Scientist: The target is a DUF4019 domain-containing protein from Comamonadaceae, possibly just one domain of it. The site of interest spans a set of strands with neighbouring helices and loops.

The target sequence is: MKPFLPHFLAACTLALAGSCALAQDGSSADELIQAGLGSLKQIDENRAGEIWDTASAFVKTRFPKAEFVANTQRSRQTVGVVARRDWASVTRIRYLDDSTGIPAGLYANVDFATRLTNDKTVFEKVSFRLEPQGWRLTGYVPRENQ

The starting binder is an antibody Fv: VH: QVQLVQSGAEVKKPGSSVKVSCKASGGSISNSAVSWVRQAPGQGLEWMGWIVPSLGTTNYAQKFQGRVIITADESSNTAYMELNSLKSEDTAVYYCAKDKGTAAIFGFKGIHLLFHIWGQGTMVTVSS VL: DIVLTQTPLSLPVSLGDQASISCRSSQSLLHSDGNTYLHWYLQKPGQSPKLLIYKVSNRYSGVPDRFSGSGSGTDFTLKISRVEAEDLGVYFCSQSYKPSTATFGAGTKLELK

Computed backbone of the complex, before any changes:
């Protein structure tokens, strides 16, 4: 299926502004930042299984639940104790080719600058694909540098 | 469109090392799987390994494990391949190649490699 | 390692001929995600390889429709319905069944008689 972002936006501008601002396709950076923070909270709390339960079909096909949970926890364990998170960037990617096993669609990356209690900063990337039910997590990557 | 431009031809002695660069223009390599593939004269293609620069993650073909080091510098949009302990059978054209840049989306080593974009190749000749 | 065996290794043709190149895998390339990770590249003389067909039968952008791929499991075929001069070169099949790895066939040289 292909994304329909341009047409959905046009329809919203014909309706009264207030209500349409809440019903978005390819939605605001704030929505993605909140989705990222929500996913990070689940990961912090060892709830990656819940993330998998609502993940995209291609994520479920590609990663058995136990493997996804173990890999996510292993990645999170490299980060340490979080003091605060500040978003650093939101990038949207229209992927039109399914040649690498990644379905076509609208994807997003949210990068966080994560301050640890030992005053170090690491970066956490949370990736999403836009599904009919909203943004669904497709990846979590902590990094020492942005 | 993204282009990959590689460093120039090199002549090396057995036992030495070579480091080949692969600079991208027209797009970032940060979220791509950047591979190195070699071709000895008159021979086929041999995948050596890859890097996802934004993840720092590498994977090497078993044949090259311990001799190849693949690195990247996101700030210069450049990937590197270093091959150590060179032998005459390492004489080949070395290519960098990349996918369309969705690797970081998975956050795990979940990419099925496909080489959409290729560098022009770098001839490395190993002779005494 | 997954071994790909190409036949023939050399394929002499006249322009306008139909050409057929075979690639056989040592194991099935059908992944549990429903995709079959078998691809074709063309390396023209003096050039880098270029992606031709991905996932068995999908033509990459700009590839003429005289190229077609088919097959399943372990057996795959690339066909050229009417060979043109620009089609000459070495054809490689490649597999990426396991994430983060790839192997290539030995190549099939398409050349004039």

How do we read the results?

Colleague: Every structure and outcome here is computed, not measured, with binding judged from how favorable each modelled interface looks. H: and L: mark the heavy and light chains, numbered sequentially, and unprefixed residues belong to the target. Each mutant is compared with the working design, initially the starting Fv, which has no reliably predicted placement on the target.

Scientist: What does H:I105Y/H:H112E do, in CDR-H3?

Colleague: Neither H:Ile105 nor H:His112 has a known partner. The mutant ranks lower. Adding an aromatic ring and an acid leaves the placement uncertain, so contacts cannot explain the drop.

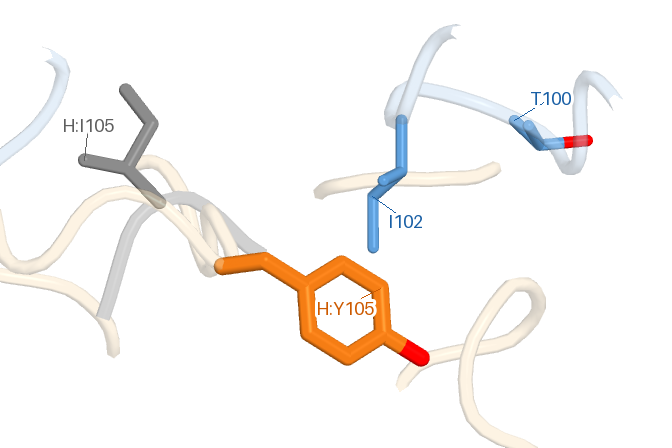
H:I105Y near target Thr100 and Ile102, with the old side chain gray, the new one orange and target residues blue. Throughout, dashed lines are the polar contacts of just the one model drawn; only those that persist from model to model count as bonds in the text.

Scientist: And H:K100R/H:A104D, in the same loop?

Colleague: These keep the positive charge of H:Lys100 and make H:Ala104 acidic, both without established contacts. The pair ranks lower, and no dependable binding mode emerges.

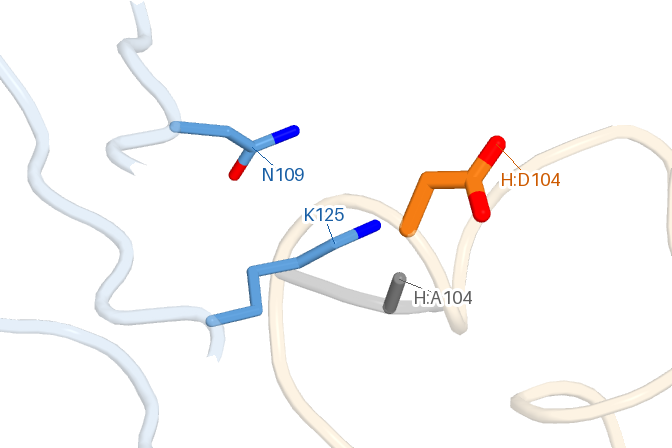
H:A104D with target Asn109 and Lys125.

Scientist: What about L:H31K/L:S32P/L:D33E/L:Y37A?

Colleague: All four sit in CDR-L1, with no contacts we can trust. Reshaping that loop ranks lower, and the Fv's position remains unresolved.

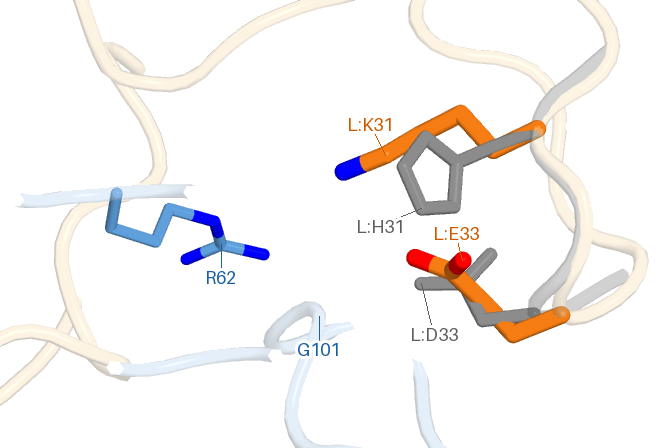
L:D33E and L:H31K with target Arg62 and Gly101.

Scientist: How does H:T102E/H:F106Y/H:G110K/L:Y37R fare?

Colleague: It puts two charges and a hydroxyl into CDR-H3 and a charge into CDR-L1, where the old partners are unknown. It ranks lower, with no credible interface to interpret.

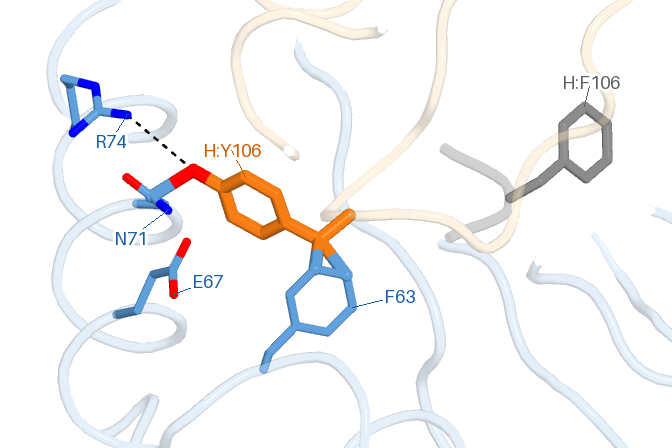
H:F106Y with target Phe63, Glu67, Asn71 and Arg74.

Scientist: Suppose we take H:I105K/H:F106W/H:H116Q/L:Y37H?

Colleague: Three CDR-H3 residues and L:Tyr37 change, none with defined contacts. The result ranks lower. The docking stays uncertain, and no single mutation can be blamed.

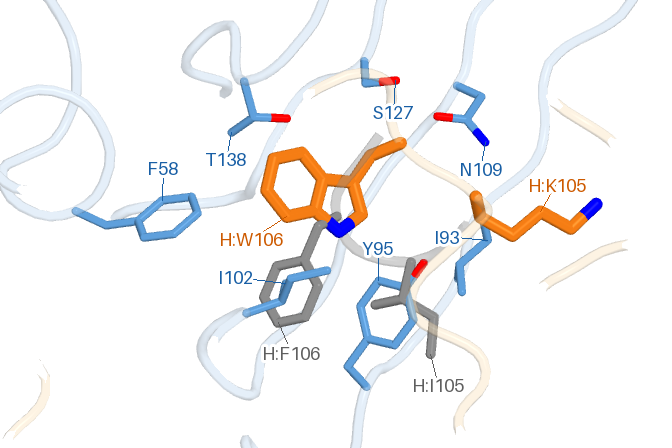
H:F106W and H:I105K with target Phe58, Ile93, Tyr95, Ile102, Asn109, Ser127 and Thr138.

Scientist: What comes of H:A104Q/H:L114H?

Colleague: H:Ala104 and H:Leu114, nonpolar CDR-H3 residues with no assigned partners, become polar. This ranks lower too, without settling onto the target.

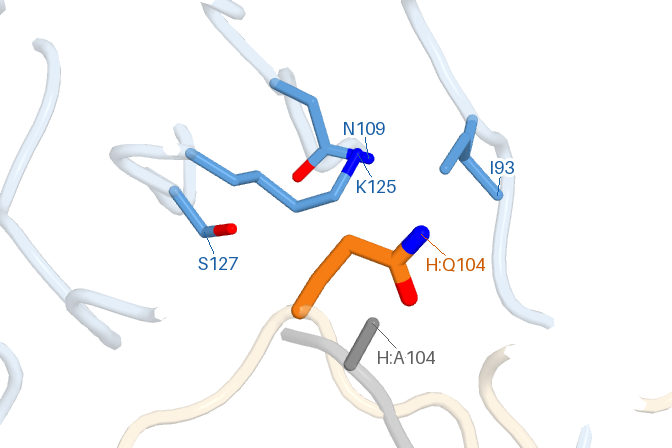
H:A104Q with target Ile93, Asn109, Lys125 and Ser127.

Scientist: And H:I105V/H:F106Y/H:H112Y/L:Y54S?

Colleague: This combines CDR-H3 mutations with removal of the framework ring of L:Tyr54, again without known contacts. It ranks lower, and the model is too uncertain to say why.

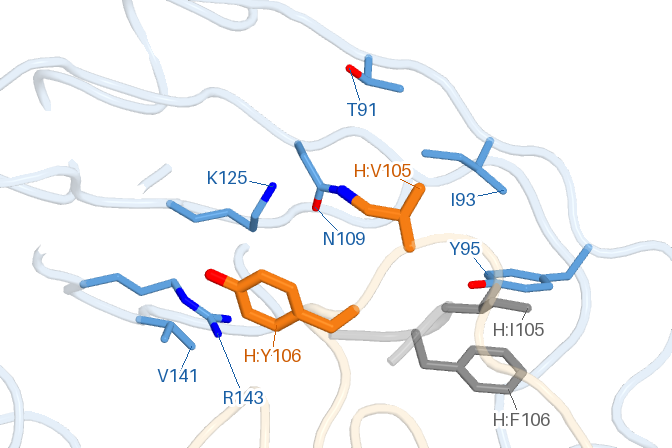
H:I105V and H:F106Y with target Thr91, Ile93, Tyr95, Asn109, Lys125, Val141 and Arg143.

Scientist: What about H:N31F/L:H31R, in the first CDR of each chain?

Colleague: Neither H:Asn31 nor L:His31 has an identifiable partner. The mutant ranks lower and is not reliably placed, so the starting Fv remains the working design.

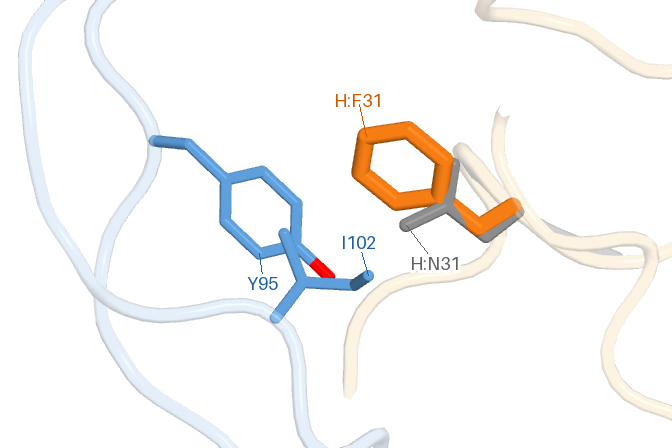
H:N31F with target Tyr95 and Ile102.

Scientist: How does H:T102I/H:F106M fare?

Colleague: H:Thr102 and H:Phe106, in CDR-H3, likewise lack defined contacts. This mutant ranks higher and becomes the working design. A credible complex appears, with H:Met106 resting against helical Phe68 and nearby Phe63, and the H:Ile102 backbone hydrogen bonding to Tyr95. Flexible methionine may fit those rings more easily than phenylalanine, though either mutation could be responsible.

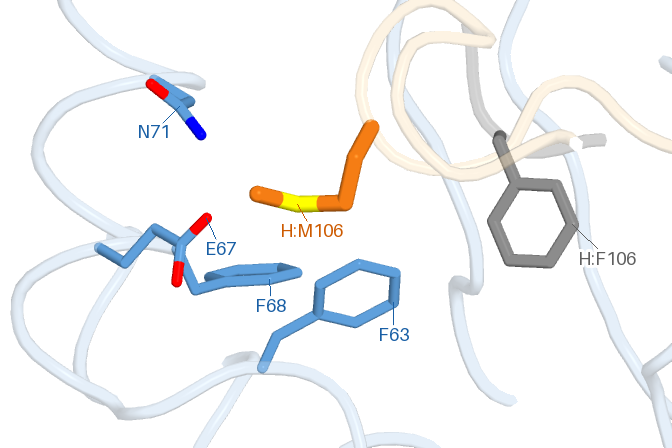
H:F106M with target Phe63, Glu67, Phe68 and Asn71.

Scientist: What happens with H:L55K/H:M106F/L:K55H/L:Y60W?

Colleague: H:Leu55, in CDR-H2, lies against Lys125 and Val141 and pairs its backbone with Glu144. H:Met106 meets Phe63 and Phe68. In CDR-L2, L:Lys55 makes a salt bridge to Asp98 and bonds to its backbone, while L:Tyr60 has no lasting contact. The mutant ranks far lower, and the defined complex disappears. Plausible causes include putting lysine beside Lys125, weakening the charge opposite Asp98 and restoring the rigid ring at H:106.

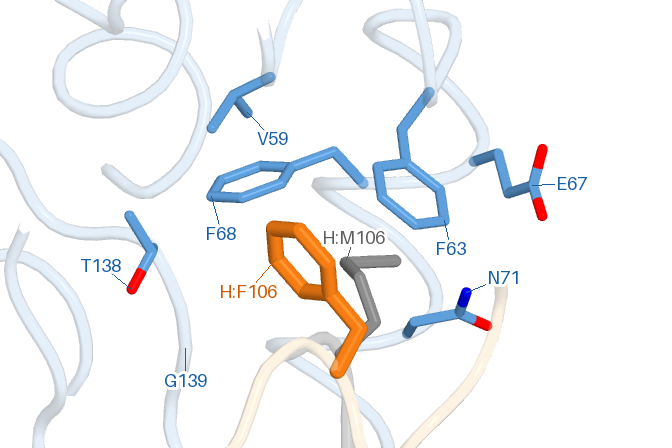
H:M106F with target Val59, Phe63, Glu67, Phe68, Asn71, Thr138 and Gly139.

Scientist: And H:G101S/L:Y60N?

Colleague: H:Gly101, in CDR-H3, hydrogen bonds through its backbone to Tyr95, and L:Tyr60 is essentially free. The mutant ranks about level, so the working design stays. H:Ser101 touches Thr100, while L:Asn60 finds no regular partner. New contacts with Ser99, Thr100 and Thr138 elsewhere may offset the loss of backbone bonds to Tyr95 and the Asp98 salt bridge.

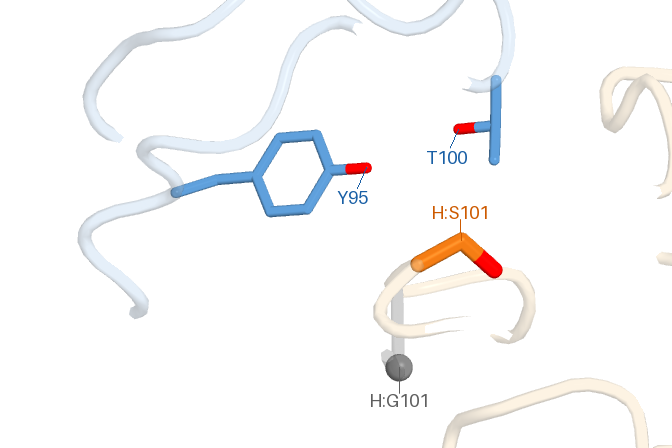
H:G101S with target Tyr95 and Thr100.

Scientist: What does H:G101F/H:M106Q/H:H116Y/L:Y54D do?

Colleague: H:Gly101 bonds to Tyr95, and H:Met106 sits against Phe63 and Phe68. H:His116 hydrogen bonds to Ser99, while L:Tyr54 bonds to Asp98 and leans on it and Ser99. The combination ranks lower, with no trustworthy placement left. An acid facing Asp98 may be repelled, and phenylalanine may crowd a position where serine was tolerated, but the effects cannot be separated.

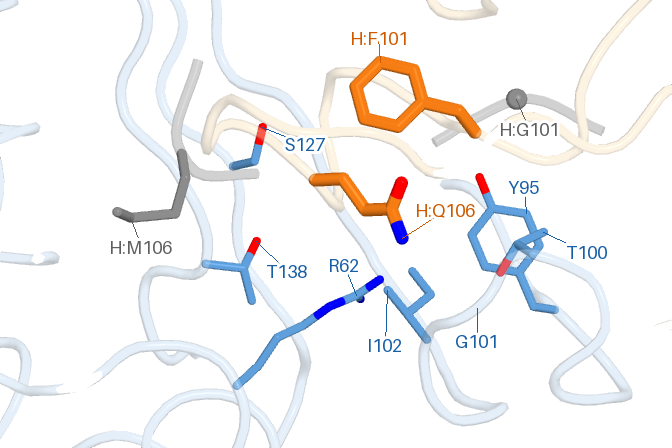
H:M106Q and H:G101F with target Arg62, Tyr95, Thr100, Gly101, Ile102, Ser127 and Thr138.

Scientist: What about H:K100Q/H:M106G/H:F108V/H:H112R, all in CDR-H3?

Colleague: H:Lys100 lies along Tyr95 and forms a salt bridge with Asp97. H:Met106 contacts Phe63 and Phe68, H:Phe108 contacts Val141, and H:His112 grazes Arg62 and Thr100. The mutant ranks far higher and is the new working design.

The H:Gly106 backbone now hydrogen bonds to the backbones of Thr138 and Tyr140. H:Val108 keeps the Val141 contact, H:Gln100 only brushes Ile93, Leu96 and Asp97, and H:Arg112 rests on Thr100 despite the nearby positive charge of Arg62. The H:Ile102 backbone switches from Tyr95 to Asn109, and the H:Ala103 backbone takes up Tyr95. Shedding bulk may let the loop lie closer to the strands, although no mutation is isolated.

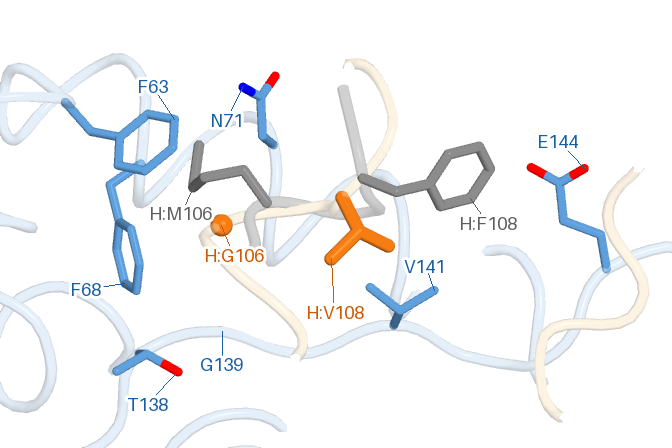
H:M106G and H:F108V with target Phe63, Phe68, Asn71, Thr138, Gly139, Val141 and Glu144.

Scientist: How does H:L55H/H:G107L/H:L114Q/L:K55L turn out?

Colleague: H:Leu55 holds Lys125, Val141 and the Glu144 backbone. H:Gly107 skims Tyr140 and Val141, H:Leu114 touches Ser99, and L:Lys55 pairs with Asp98. This ranks far lower, and the Fv shifts. H:His55 bonds to the Pro142 backbone, H:Leu107 reaches Phe58, Phe63 and target Ile102, and H:Gln114 bonds to the Ser99 backbone. However, L:Leu55 cannot make the salt bridge, and the Glu144 backbone pairing goes, as do bonds from H:Asn31 and H:Ser54 to Lys125. The new contacts apparently fail to replace those anchors.

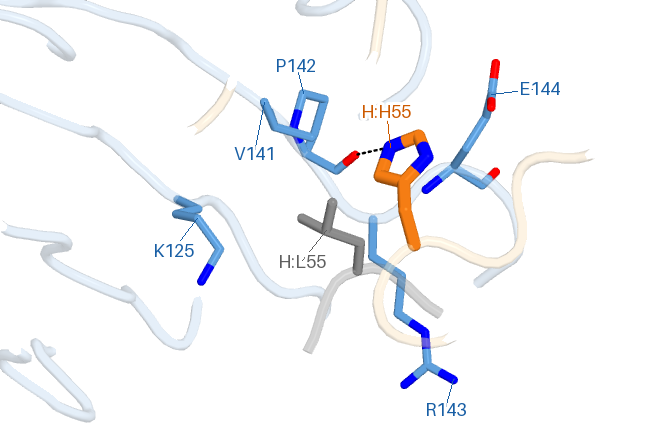
H:L55H with target Lys125, Val141, Pro142, Arg143 and Glu144.

Scientist: And H:G106R/L:Y60R?

Colleague: H:Gly106 pairs with the Thr138 and Tyr140 backbones, and L:Tyr60 just brushes Asp97. The pair ranks far lower. H:Arg106 still bonds to both backbones and adds contacts with Phe68 and Asn71 and a hydrogen bond to Ser75, while L:Arg60 has no stable partner. The contacts alone do not explain the fall. Partly burying a charge beside Phe68 may be costly, but L:Y60R could also contribute.

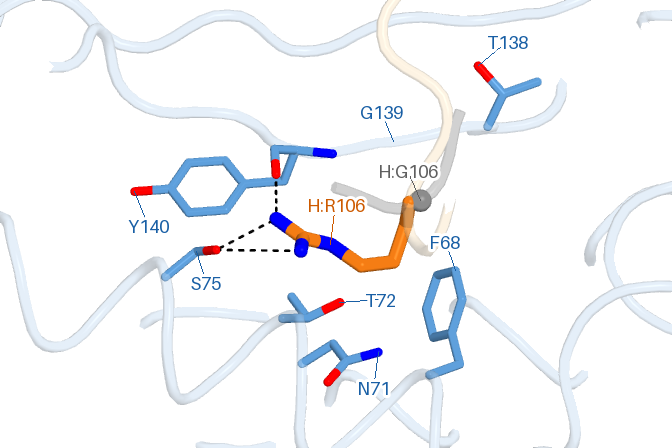
H:G106R with target Phe68, Asn71, Thr72, Ser75, Thr138, Gly139 and Tyr140.

Scientist: What comes of H:N31D/H:L114S?

Colleague: H:Asn31, in CDR-H1, hydrogen bonds to Thr91 and Lys125 on the strands, and H:Leu114 rests on Ser99. The mutant ranks higher and takes over as the working design. H:Asp31 forms a salt bridge with Lys125 and bonds to Asn109, while H:Ser114 only grazes Ser99 and Thr100. H:Gln100 and H:His116 gain bonds to Asp97, and H:Gly56 to Asn145, though H:Gly106 loses its Tyr140 bond. The charge pair may outweigh repulsion from nearby Asp111, and the smaller serine may help its neighbours settle.

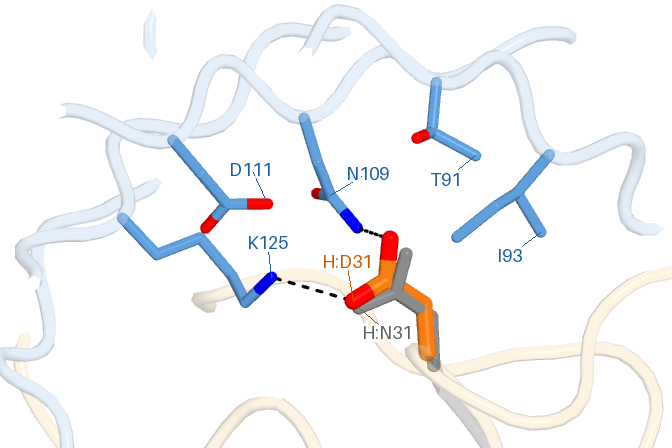
H:N31D with target Thr91, Ile93, Asn109, Asp111 and Lys125.

Scientist: What about H:A103S/H:V108P?

Colleague: H:Ala103 sits against Tyr107 with its backbone bonded to Tyr95, and H:Val108 now touches Phe63. The mutant ranks far lower. H:Ser103 keeps those contacts and adds a bond to Thr138, and H:Pro108 lies on Val141. But H:Ala104 and H:Gly106 lose their backbone bonds to Thr138, and H:Ala104 leaves Tyr140. Serine may compete for Thr138, or proline may bend the loop away from the strand.

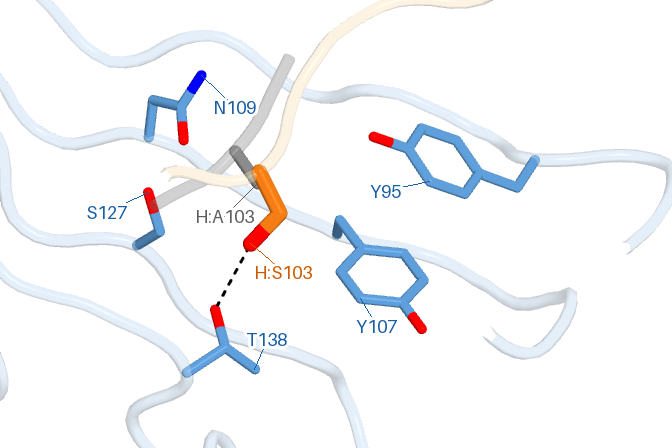
H:A103S with target Tyr95, Tyr107, Asn109, Ser127 and Thr138.

Scientist: Which design is best overall?

Colleague: The one carrying H:N31D/H:K100Q/H:T102I/H:F106G/H:F108V/H:H112R/H:L114S, with the light chain unchanged. It ranks far higher than the start and has a confidently predicted interface.

Its sequence is: VH: QVQLVQSGAEVKKPGSSVKVSCKASGGSISDSAVSWVRQAPGQGLEWMGWIVPSLGTTNYAQKFQGRVIITADESSNTAYMELNSLKSEDTAVYYCAKDQGIAAIGGVKGIRLSFHIWGQGTMVTVSS VL: DIVLTQTPLSLPVSLGDQASISCRSSQSLLHSDGNTYLHWYLQKPGQSPKLLIYKVSNRYSGVPDRFSGSGSGTDFTLKISRVEAEDLGVYFCSQSYKPSTATFGAGTKLELK

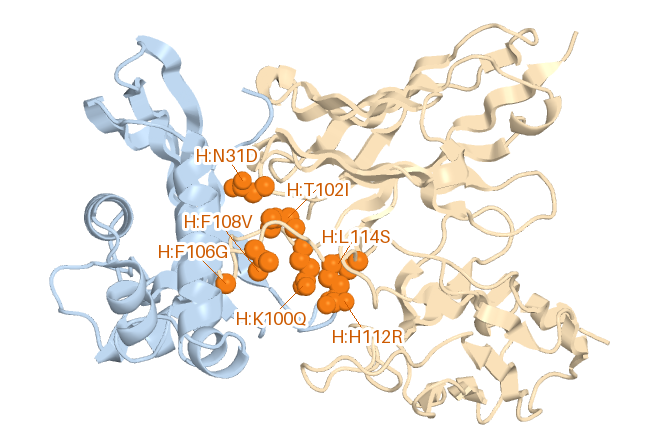
The whole final complex, with the target pale blue, the binder pale orange and side chains that differ from the start as orange spheres.

Scientist: So what does this target want from a binder?

Colleague: The predictions favor a CDR-H3 that lies close to the strands, with H:101 through H:104 and H:106 offering backbone hydrogen bonds to Tyr95, Asn109, Ser127, Thr138 and Gly139. Small side chains suit this stretch, namely glycine at H:101 and H:106 and alanine at H:103 and H:104. Hydrophobic contact comes from H:Ile105 against Phe58, Phe63 and target Ile102, and from H:Val108 against Phe63.

Around that core, they favor an acid at H:31 for Lys125 and leucine at H:55 against Lys125 and Val141. Opposite charges meet where H:Glu74 faces Arg143, H:Lys109 faces Glu144 and L:Lys55 faces Asp98. Hydrogen-bonding side chains at H:100 and H:116 serve Asp97.

They disfavor aromatic or charged residues at H:106, bulk at H:101 or H:107, replacing H:Leu55 or L:Lys55, an acid at L:54, and serine at H:103 together with proline at H:108. Every mutation was tested in combination, so these preferences remain inferences.